# Helical contacts on an Asticcacaulis protein

A methionine lies on one strand of the target, offering a flexible, nonpolar side chain for aromatic rings to rest against. To one side runs a loop rich in aspartate; elsewhere, a histidine sits among serines and acidic residues. The target is an organic solvent tolerance-like N-terminal domain-containing protein from an unclassified Asticcacaulis, possibly a single domain of it, and the binder is a helical miniprotein of 68 residues. All structures and outcomes here are computed, and no affinity has been measured.

Target sequence: MTIILAALLSLTACKPAQTVTHPSAQADASSATAPNLTAPSLAAQKPAAKTFVINELNDDDGDIMGCTTMLTRASGGRDIFREDGVDSGAKGFLRIDGKLMRVDLTGISRDNDSTGTRLFSDATGRLTVKEAYVVGAAHQESDSVEMTGNLTVTWDGVTQSVAFAGGTAC

Starting binder: PVSDAFLRFFERFFEFMMRKADRILAAVERSPGGTAAALRAVLNSPFVRRARRFPEKYDRFLRERRRR

A model of the two together, with the target as the first chain:
């Protein structure tokens, strides 16, 4: 949509600097902007490496019906990842940059009786979560087990790893 | 023996389950007529009834911890 009228601004002339007052038409000569030049300019203004924040979940986050996994950062705090289910059909929930995301279990690999890896992905593949876990003590009275490990979260090609603690209760 | 980490996990789990139950019950109370009846039937399912026994499981868990 390169409506010349909007060109200057579709891109929003943006900005900050020139924008207290936006030049009028003829002035569209702000070629720096040229933008389209200049997208350039815009591109150059983007933060270098994209990062993202893995937020703590809200109290009600996660539509969970079955066996429940709840993980915090190993350092403490509130949950950062919750899971509904433990095998085929399991789902996970996390917040990235404030937005609640749902992922589906796509793979399970066990190293031995107490360690393994669970892989999750959203529908598009842009978000993946690798849960490398160690199962700790089991508590038969409460039908639960302790878990520790690392979550490796990849969002749009950028990866972070977070140590976790928590457990699964059925 | 129960670790502090596990105790904190189980407390979070219990609170999460109880909040869900409370929200479901509140939604049922606000629902008109037949929809409420259907929701009430779901809330009385074996699955939900099992979840309602978590307070008893939690109390037993705490008694086990005290022996330490």
């Amino acid at each position: 949509m390169t409506i010349i009228l909007a060109a200057l601004l579709s891109l929003t002339a943006c900005k900050p600097a020139q924008t207290v007052t936006h030049p009028s038409a003829q002035a569209d000569a702000s070629s720096a902007t040229a933008p389209n030049l200049t997208a350039p300019s815009l591109a150059a203004q983007k933060p270098a490496a994209k990062t993202f924040v893995i937020n703590e979940l809200n109290d009600d986050d996660g539509d969970i019906m079955g066996c429940t996994t709840m993980l915090t950062r190993a350092s403490g705090g509130r949950d950062i990842f919750r899971e509904d289910g433990v095998d085929s059909g399991a789902k996970g929930f996390l917040r990235i940059d404030g937005k609640l995301m749902r992922v589906d279990l796509t793979g399970i690999s066990r190293d031995n009786d107490s360690t393994g890896t669970r892989l999750f992905s959203d529908a598009t593949g842009r978000l993946t979560v690798k849960e490398a876990y160690v199962v700790g003590a089991a508590h038969q009275e409460s039908d639960s087990v302790e878990m520790t490990g690392n979550l490796t979260v990849t969002w749009d090609g950028v990866t972070q790893s977070v140590a976790f603690a928590g457990g699964t209760a059925c | 023996p129960v670790s502090d980490a596990f105790l904190r996990f189980f407390e979070r789990f219990f609170e999460f389950m109880m909040r869900k139950a409370d929200r479901i019950l509140a939604a049922v109370e606000r629902s008109p007529g037949g929809t409420a009846a259907a929701l009430r039937a779901v809330l009385n399912s074996p699955f939900v009834r099992r979840a309602r026994r978590f307070p008893e499981k939690y109390d037993r868990f705490l008694r086990e911890r005290r022996r330490r």

At the outset, the binder's helix 1 sets Phe9, Phe13 and Phe16 against that methionine, the target's Met70. Each mutant is compared with its parent, the best design up to that point.

## K20R

K20R, in helix 1, is predicted to bind more weakly. The binder's Lys20 donates a hydrogen bond to the backbone of the target's Gly62. Arginine keeps it, adds another to the Ile64 backbone, packs against Asp63 and Ile64, and forms a salt bridge with Asp63. The added contacts do not explain the loss, though the binder shifts, perhaps to accommodate the broader guanidinium group.

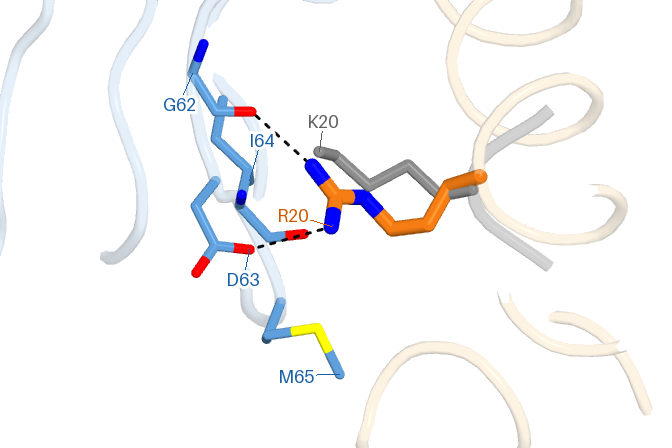
K20R beside the target's Gly62, Asp63 and Ile64, with the old side chain gray, the new one orange and target residues blue. Each close-up shows one of several predicted models, with close polar atoms joined by dashes; only those that persist from model to model count as bonds in the text.

## F6M and M17F

Combining F6M and M17F in helix 1 weakens predicted binding. The parent's Phe6 rests on the target's His139, Ser144 and Glu146, while its Met17 has no stable contact. The mutant cannot be placed reliably. Losing the flat ring at position 6 is a plausible cause, but the two swaps are not separated.

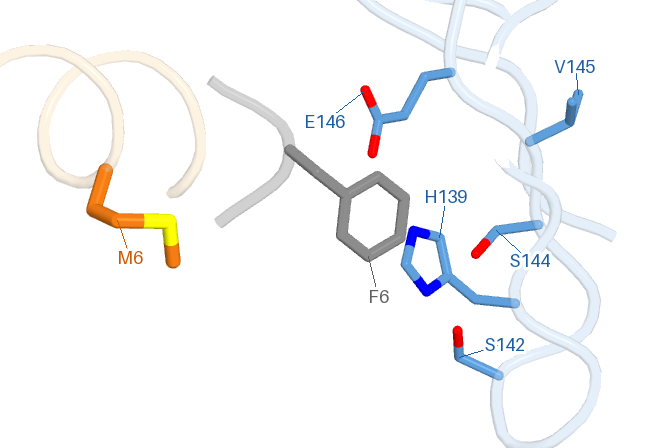
F6M laid onto the parent's pose near the target's His139, Ser144 and Glu146.

## R12D

The charge reversal R12D is predicted to bind more weakly. Arg12, in helix 1, hydrogen-bonds to the target's Met70 backbone, touches Thr72 and pairs with Asp79. The mutant's position is uncertain, but aspartate cannot donate that hydrogen bond and would probably be repelled by Asp79.

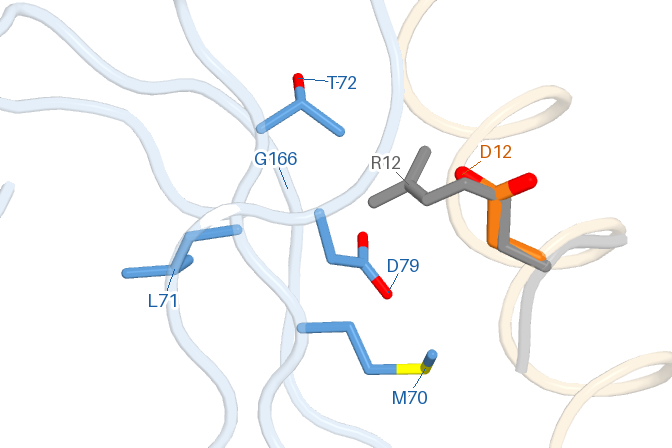
R12D laid onto the parent's pose near the target's Met70, Thr72 and Asp79.

## K20N

With K20N, predicted binding is much weaker, and no dependable pose emerges. Asparagine is neutral and may be too short to reach the target's Gly62. Since arginine also falls behind, the acidic loop seems to suit lysine's particular combination of reach and a compact positive tip.

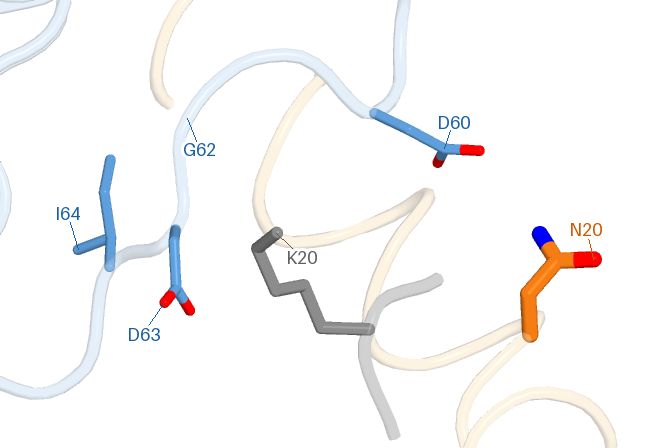
K20N laid onto the parent's pose beside the target's Gly62 and Asp63.

## F16Q

F16Q is expected to bind more weakly. The binder's Phe16 covers the target's Ile64, Met70 and Arg82. The mutant has no well-defined placement; a polar amide is presumably a poor substitute for a ring on this largely nonpolar patch.

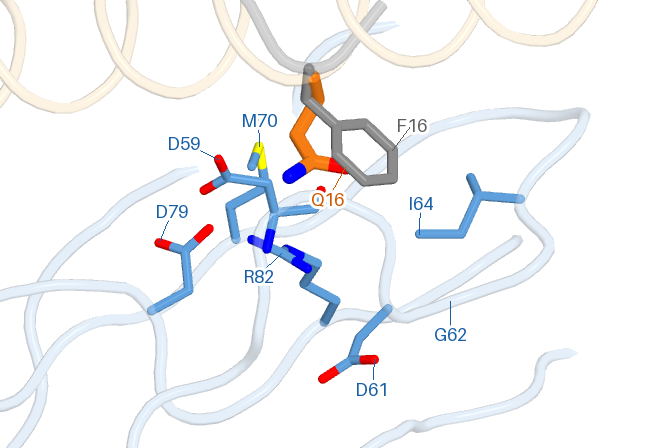
F16Q laid onto the parent's pose among the target's Ile64, Met70 and Arg82.

## R60Q

In helix 3, R60Q leaves predicted binding about the same. Arg60 packs against the target's Glu141 and forms a salt bridge with it; glutamine retains only the packing, in a shifted pose. The ion pair apparently adds little, as is common where water competes for charges. The starting design remains the parent.

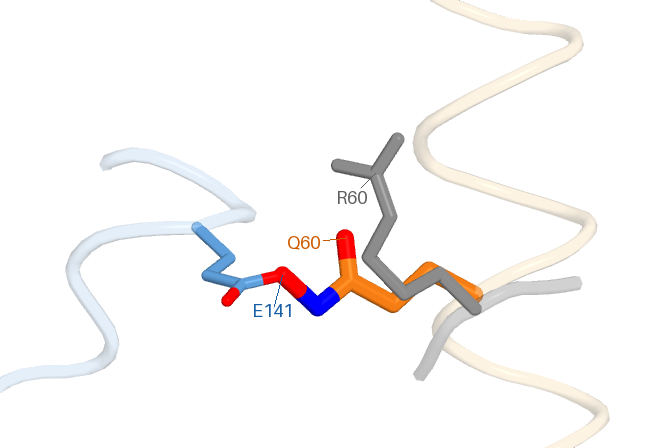
R60Q beside the target's Glu141, with the old binder laid onto the new pose.

## F10Y and F54L

The mutant carrying F10Y and F54L is predicted to bind more tightly and becomes the parent. In helix 1, Phe10 touches the target's Ser142, whereas Tyr10 also reaches Ser144 and Ala169. A ring with a polar edge may suit these serines. Position 54, in helix 3, has no lasting contact before or after, yet could affect how the helices sit together, so neither swap can claim the gain alone. The pose moves, and the binder's Arg60 leaves Glu141.

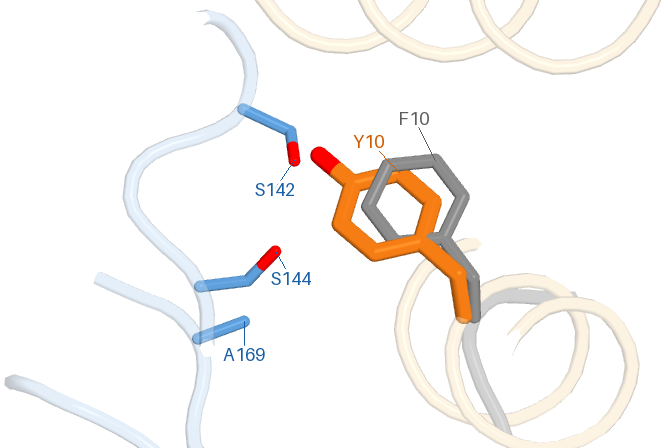
F10Y near the target's Ser142, Ser144 and Ala169, with the old binder laid onto the new pose.

## A27V

A27V makes no appreciable difference to predicted binding and is not kept. Neither residue at this helix 1 position engages the target. The binder moves and its Tyr10 loses touch with the target's Ala169, at no evident cost.

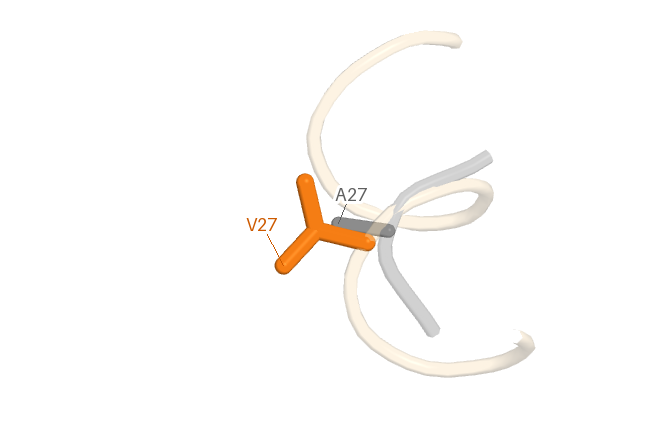
A27V, with no target residue close enough to draw.

## R66A

R66A, in helix 3, is predicted to bind more tightly and is carried forward. Neither arginine nor alanine holds a contact with the target, so the effect is probably indirect. In the adjusted pose, the binder's Lys57 hydrogen-bonds to the backbone of the target's Cys170, and Arg60 returns to Glu141. Alanine favors helices, and removing a charge from this arginine-rich end may help it settle.

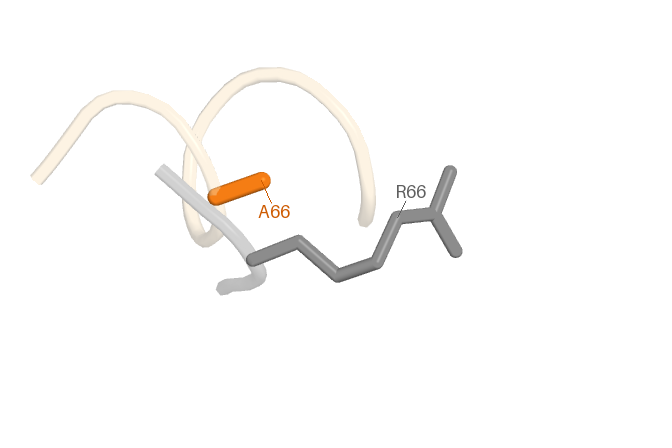
R66A, with no target residue within drawing range.

## E64I

Predicted binding weakens with E64I, also in helix 3. The binder's Glu64 lies near the like charge of the target's Glu141, and isoleucine replaces that apparent repulsion with packing. However, the pose shifts, taking the binder's Arg60 off Glu141 and its Phe61 off Ser142. Those losses may outweigh the local relief.

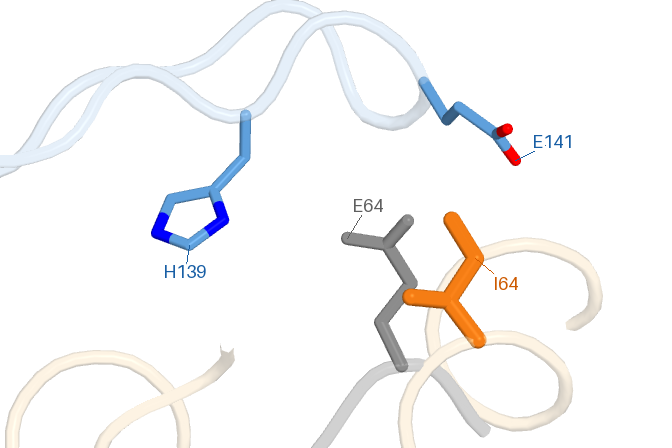
E64I beside the target's His139 and Glu141.

## R52K

The R52K mutant is predicted to bind about as well as the parent, which stays. Arg52, in helix 3, only grazes the target's Ala7 and Leu8, and lysine makes no persistent contact. That fleeting touch seems dispensable.

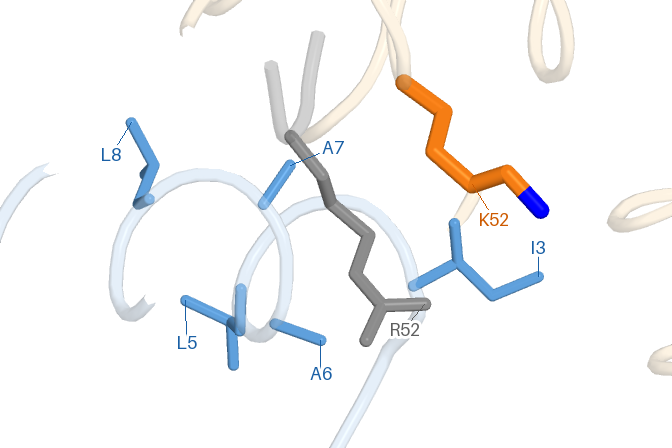
R52K near the target's Ala7 and Leu8.

## R52P

R52P is predicted to bind much more weakly. Like lysine, proline has no stable contact here, so losing arginine's touch is an unlikely explanation. Proline lacks a backbone amide hydrogen and may distort helix 3, consistent with the altered pose.

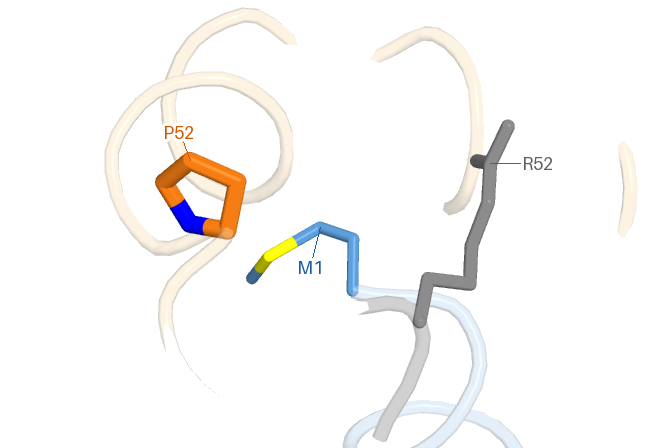
R52P near the target's Met1, with the old binder laid onto the new pose.

## V2I

With V2I, in the binder's N-terminal loop, predicted binding tightens, and this mutant becomes the parent. Val2 by now only brushes the target's His139, while isoleucine packs against it as the pose adjusts. The extra carbon probably supplies the reach needed to rest on the imidazole ring.

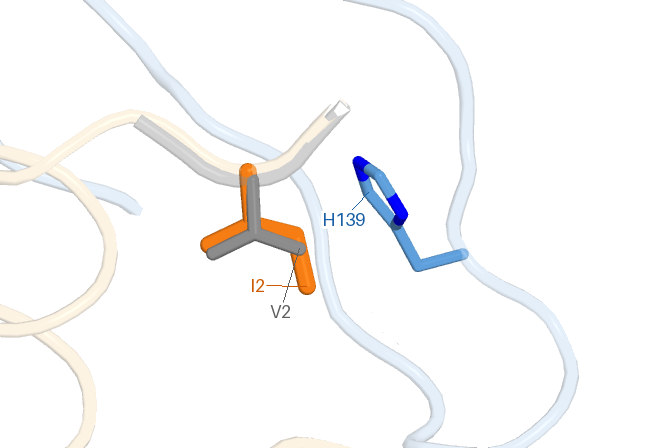
V2I beside the target's His139, with the old binder laid onto the new pose.

## D22A and E29L

Together, D22A and E29L leave predicted binding essentially unchanged and are not retained. Both remove negative charge from helix 1, which might seem helpful against an acidic site. The pose shifts, but neither position holds a target contact before or after.

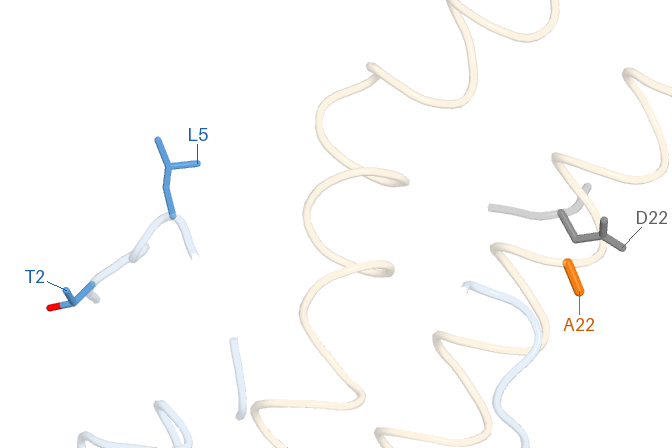
D22A near the target's Thr2 and Leu5.

## F6W

F6W is expected to bind far more weakly. The parent's Phe6 now lies across the target's His139, Ser144, Val145 and Glu146. Tryptophan keeps His139 and Glu146, touches Ser142 and hydrogen-bonds to Ser144, but leaves Val145.

The whole binder shifts. Its Arg12 and Phe16 gain packing on the target's Thr72 and Thr68, but Tyr10 loses Ala169, Lys57 loses both its Asp143 salt bridge and its Cys170 hydrogen bond, and Arg19 approaches the like charge of the target's Arg82. Together with the methionine mutant, this suggests a site that fits a phenyl ring closely.

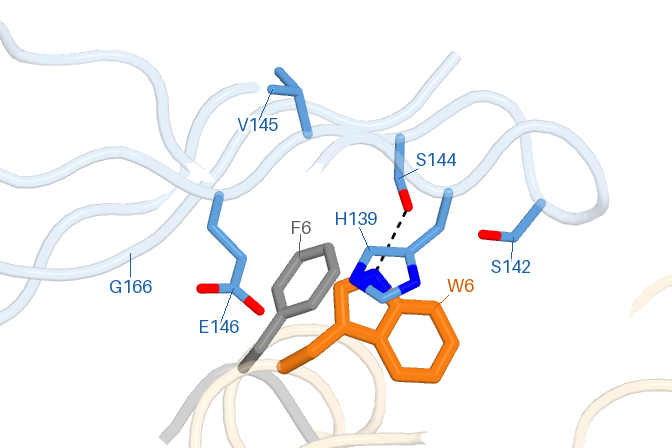
F6W among the target's His139, Ser142, Ser144, Val145 and Glu146.

## R12M and F14Y

Pairing R12M with F14Y in helix 1 gives weaker predicted binding. Met12 packs against the target's Met70, Thr72, Arg78 and Asp79, but gives up arginine's backbone hydrogen bond and salt bridge. Position 14 has no stable target contact as either residue. The binder's Arg19 also moves its salt bridge from Asp60 to Asp59 and loses its hydrogen bond to the Asp59 backbone. F14Y may contribute, but the result agrees with R12D in pointing to a positive hydrogen-bond donor at position 12.

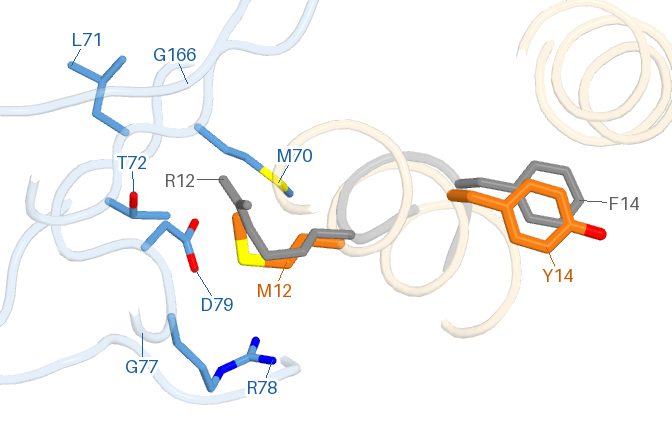
R12M and F14Y, with the target's Met70, Thr72, Arg78 and Asp79.

## F13Y

F13Y is predicted to bind about as tightly as the parent and is not adopted. Either ring in this helix 1 position rests on the target's Thr68, Met70 and Ala169, and the hydroxyl appears to add nothing. Elsewhere, the binder's Arg12 gains contact with Thr72 while Tyr10 loses Ala169.

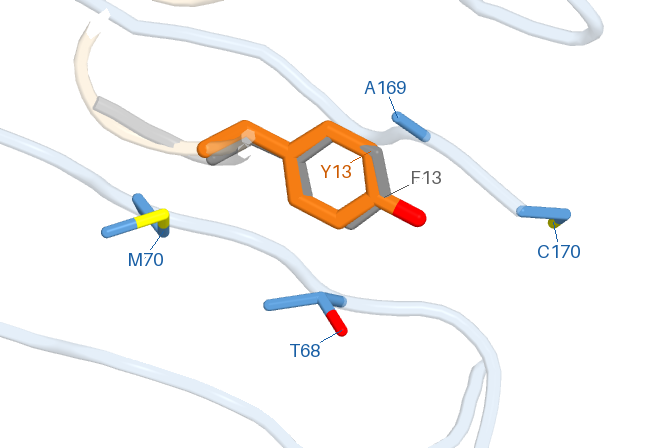
F13Y against the target's Thr68, Met70 and Ala169.

## The resulting design

The best design carries V2I, F10Y, F54L and R66A. It is predicted to bind much more tightly than the starting binder, with a confidently modelled interface.

Final binder: PISDAFLRFYERFFEFMMRKADRILAAVERSPGGTAAALRAVLNSPFVRRARRLPEKYDRFLRERARR

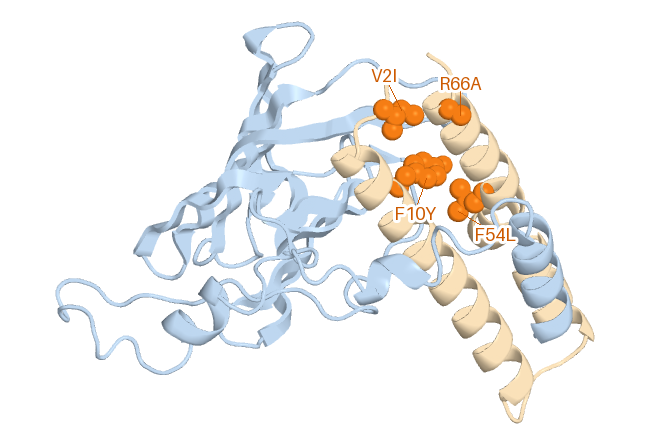
The final complex, with the target pale blue, the binder pale orange and the changed side chains as orange spheres.

## What the target asks of a binder

The predictions favor a row of aromatic rings along helix 1. The binder's Phe9, never varied, joins Phe16 and either phenylalanine or tyrosine at position 13 around the target's Met70. Phe6 and Ile2 cover His139, and Tyr10, introduced together with Leu54, lies against Ser142 and Ser144.

Beside the rings, they favor particular positive side chains: Arg12 for the target's Asp79 and Met70 backbone, and Lys20 for the acidic loop, where it finally pairs with Asp63. The binder's Arg19 and Arg23 meet Asp60, and Lys57 meets Asp143 and Cys170, though these positions are untested. In helix 3, the predictions prefer Ala66 to arginine and Glu64 to isoleucine, the glutamate ending up hydrogen-bonded to the target's His139. Position 60 tolerates glutamine in the starting design.

The swaps to avoid are tryptophan at 6, aspartate at 12, glutamine at 16, arginine or asparagine at 20, and proline at 52. Extra contacts at one side chain are no guarantee of tighter predicted binding, especially when the rest of the binder moves with them.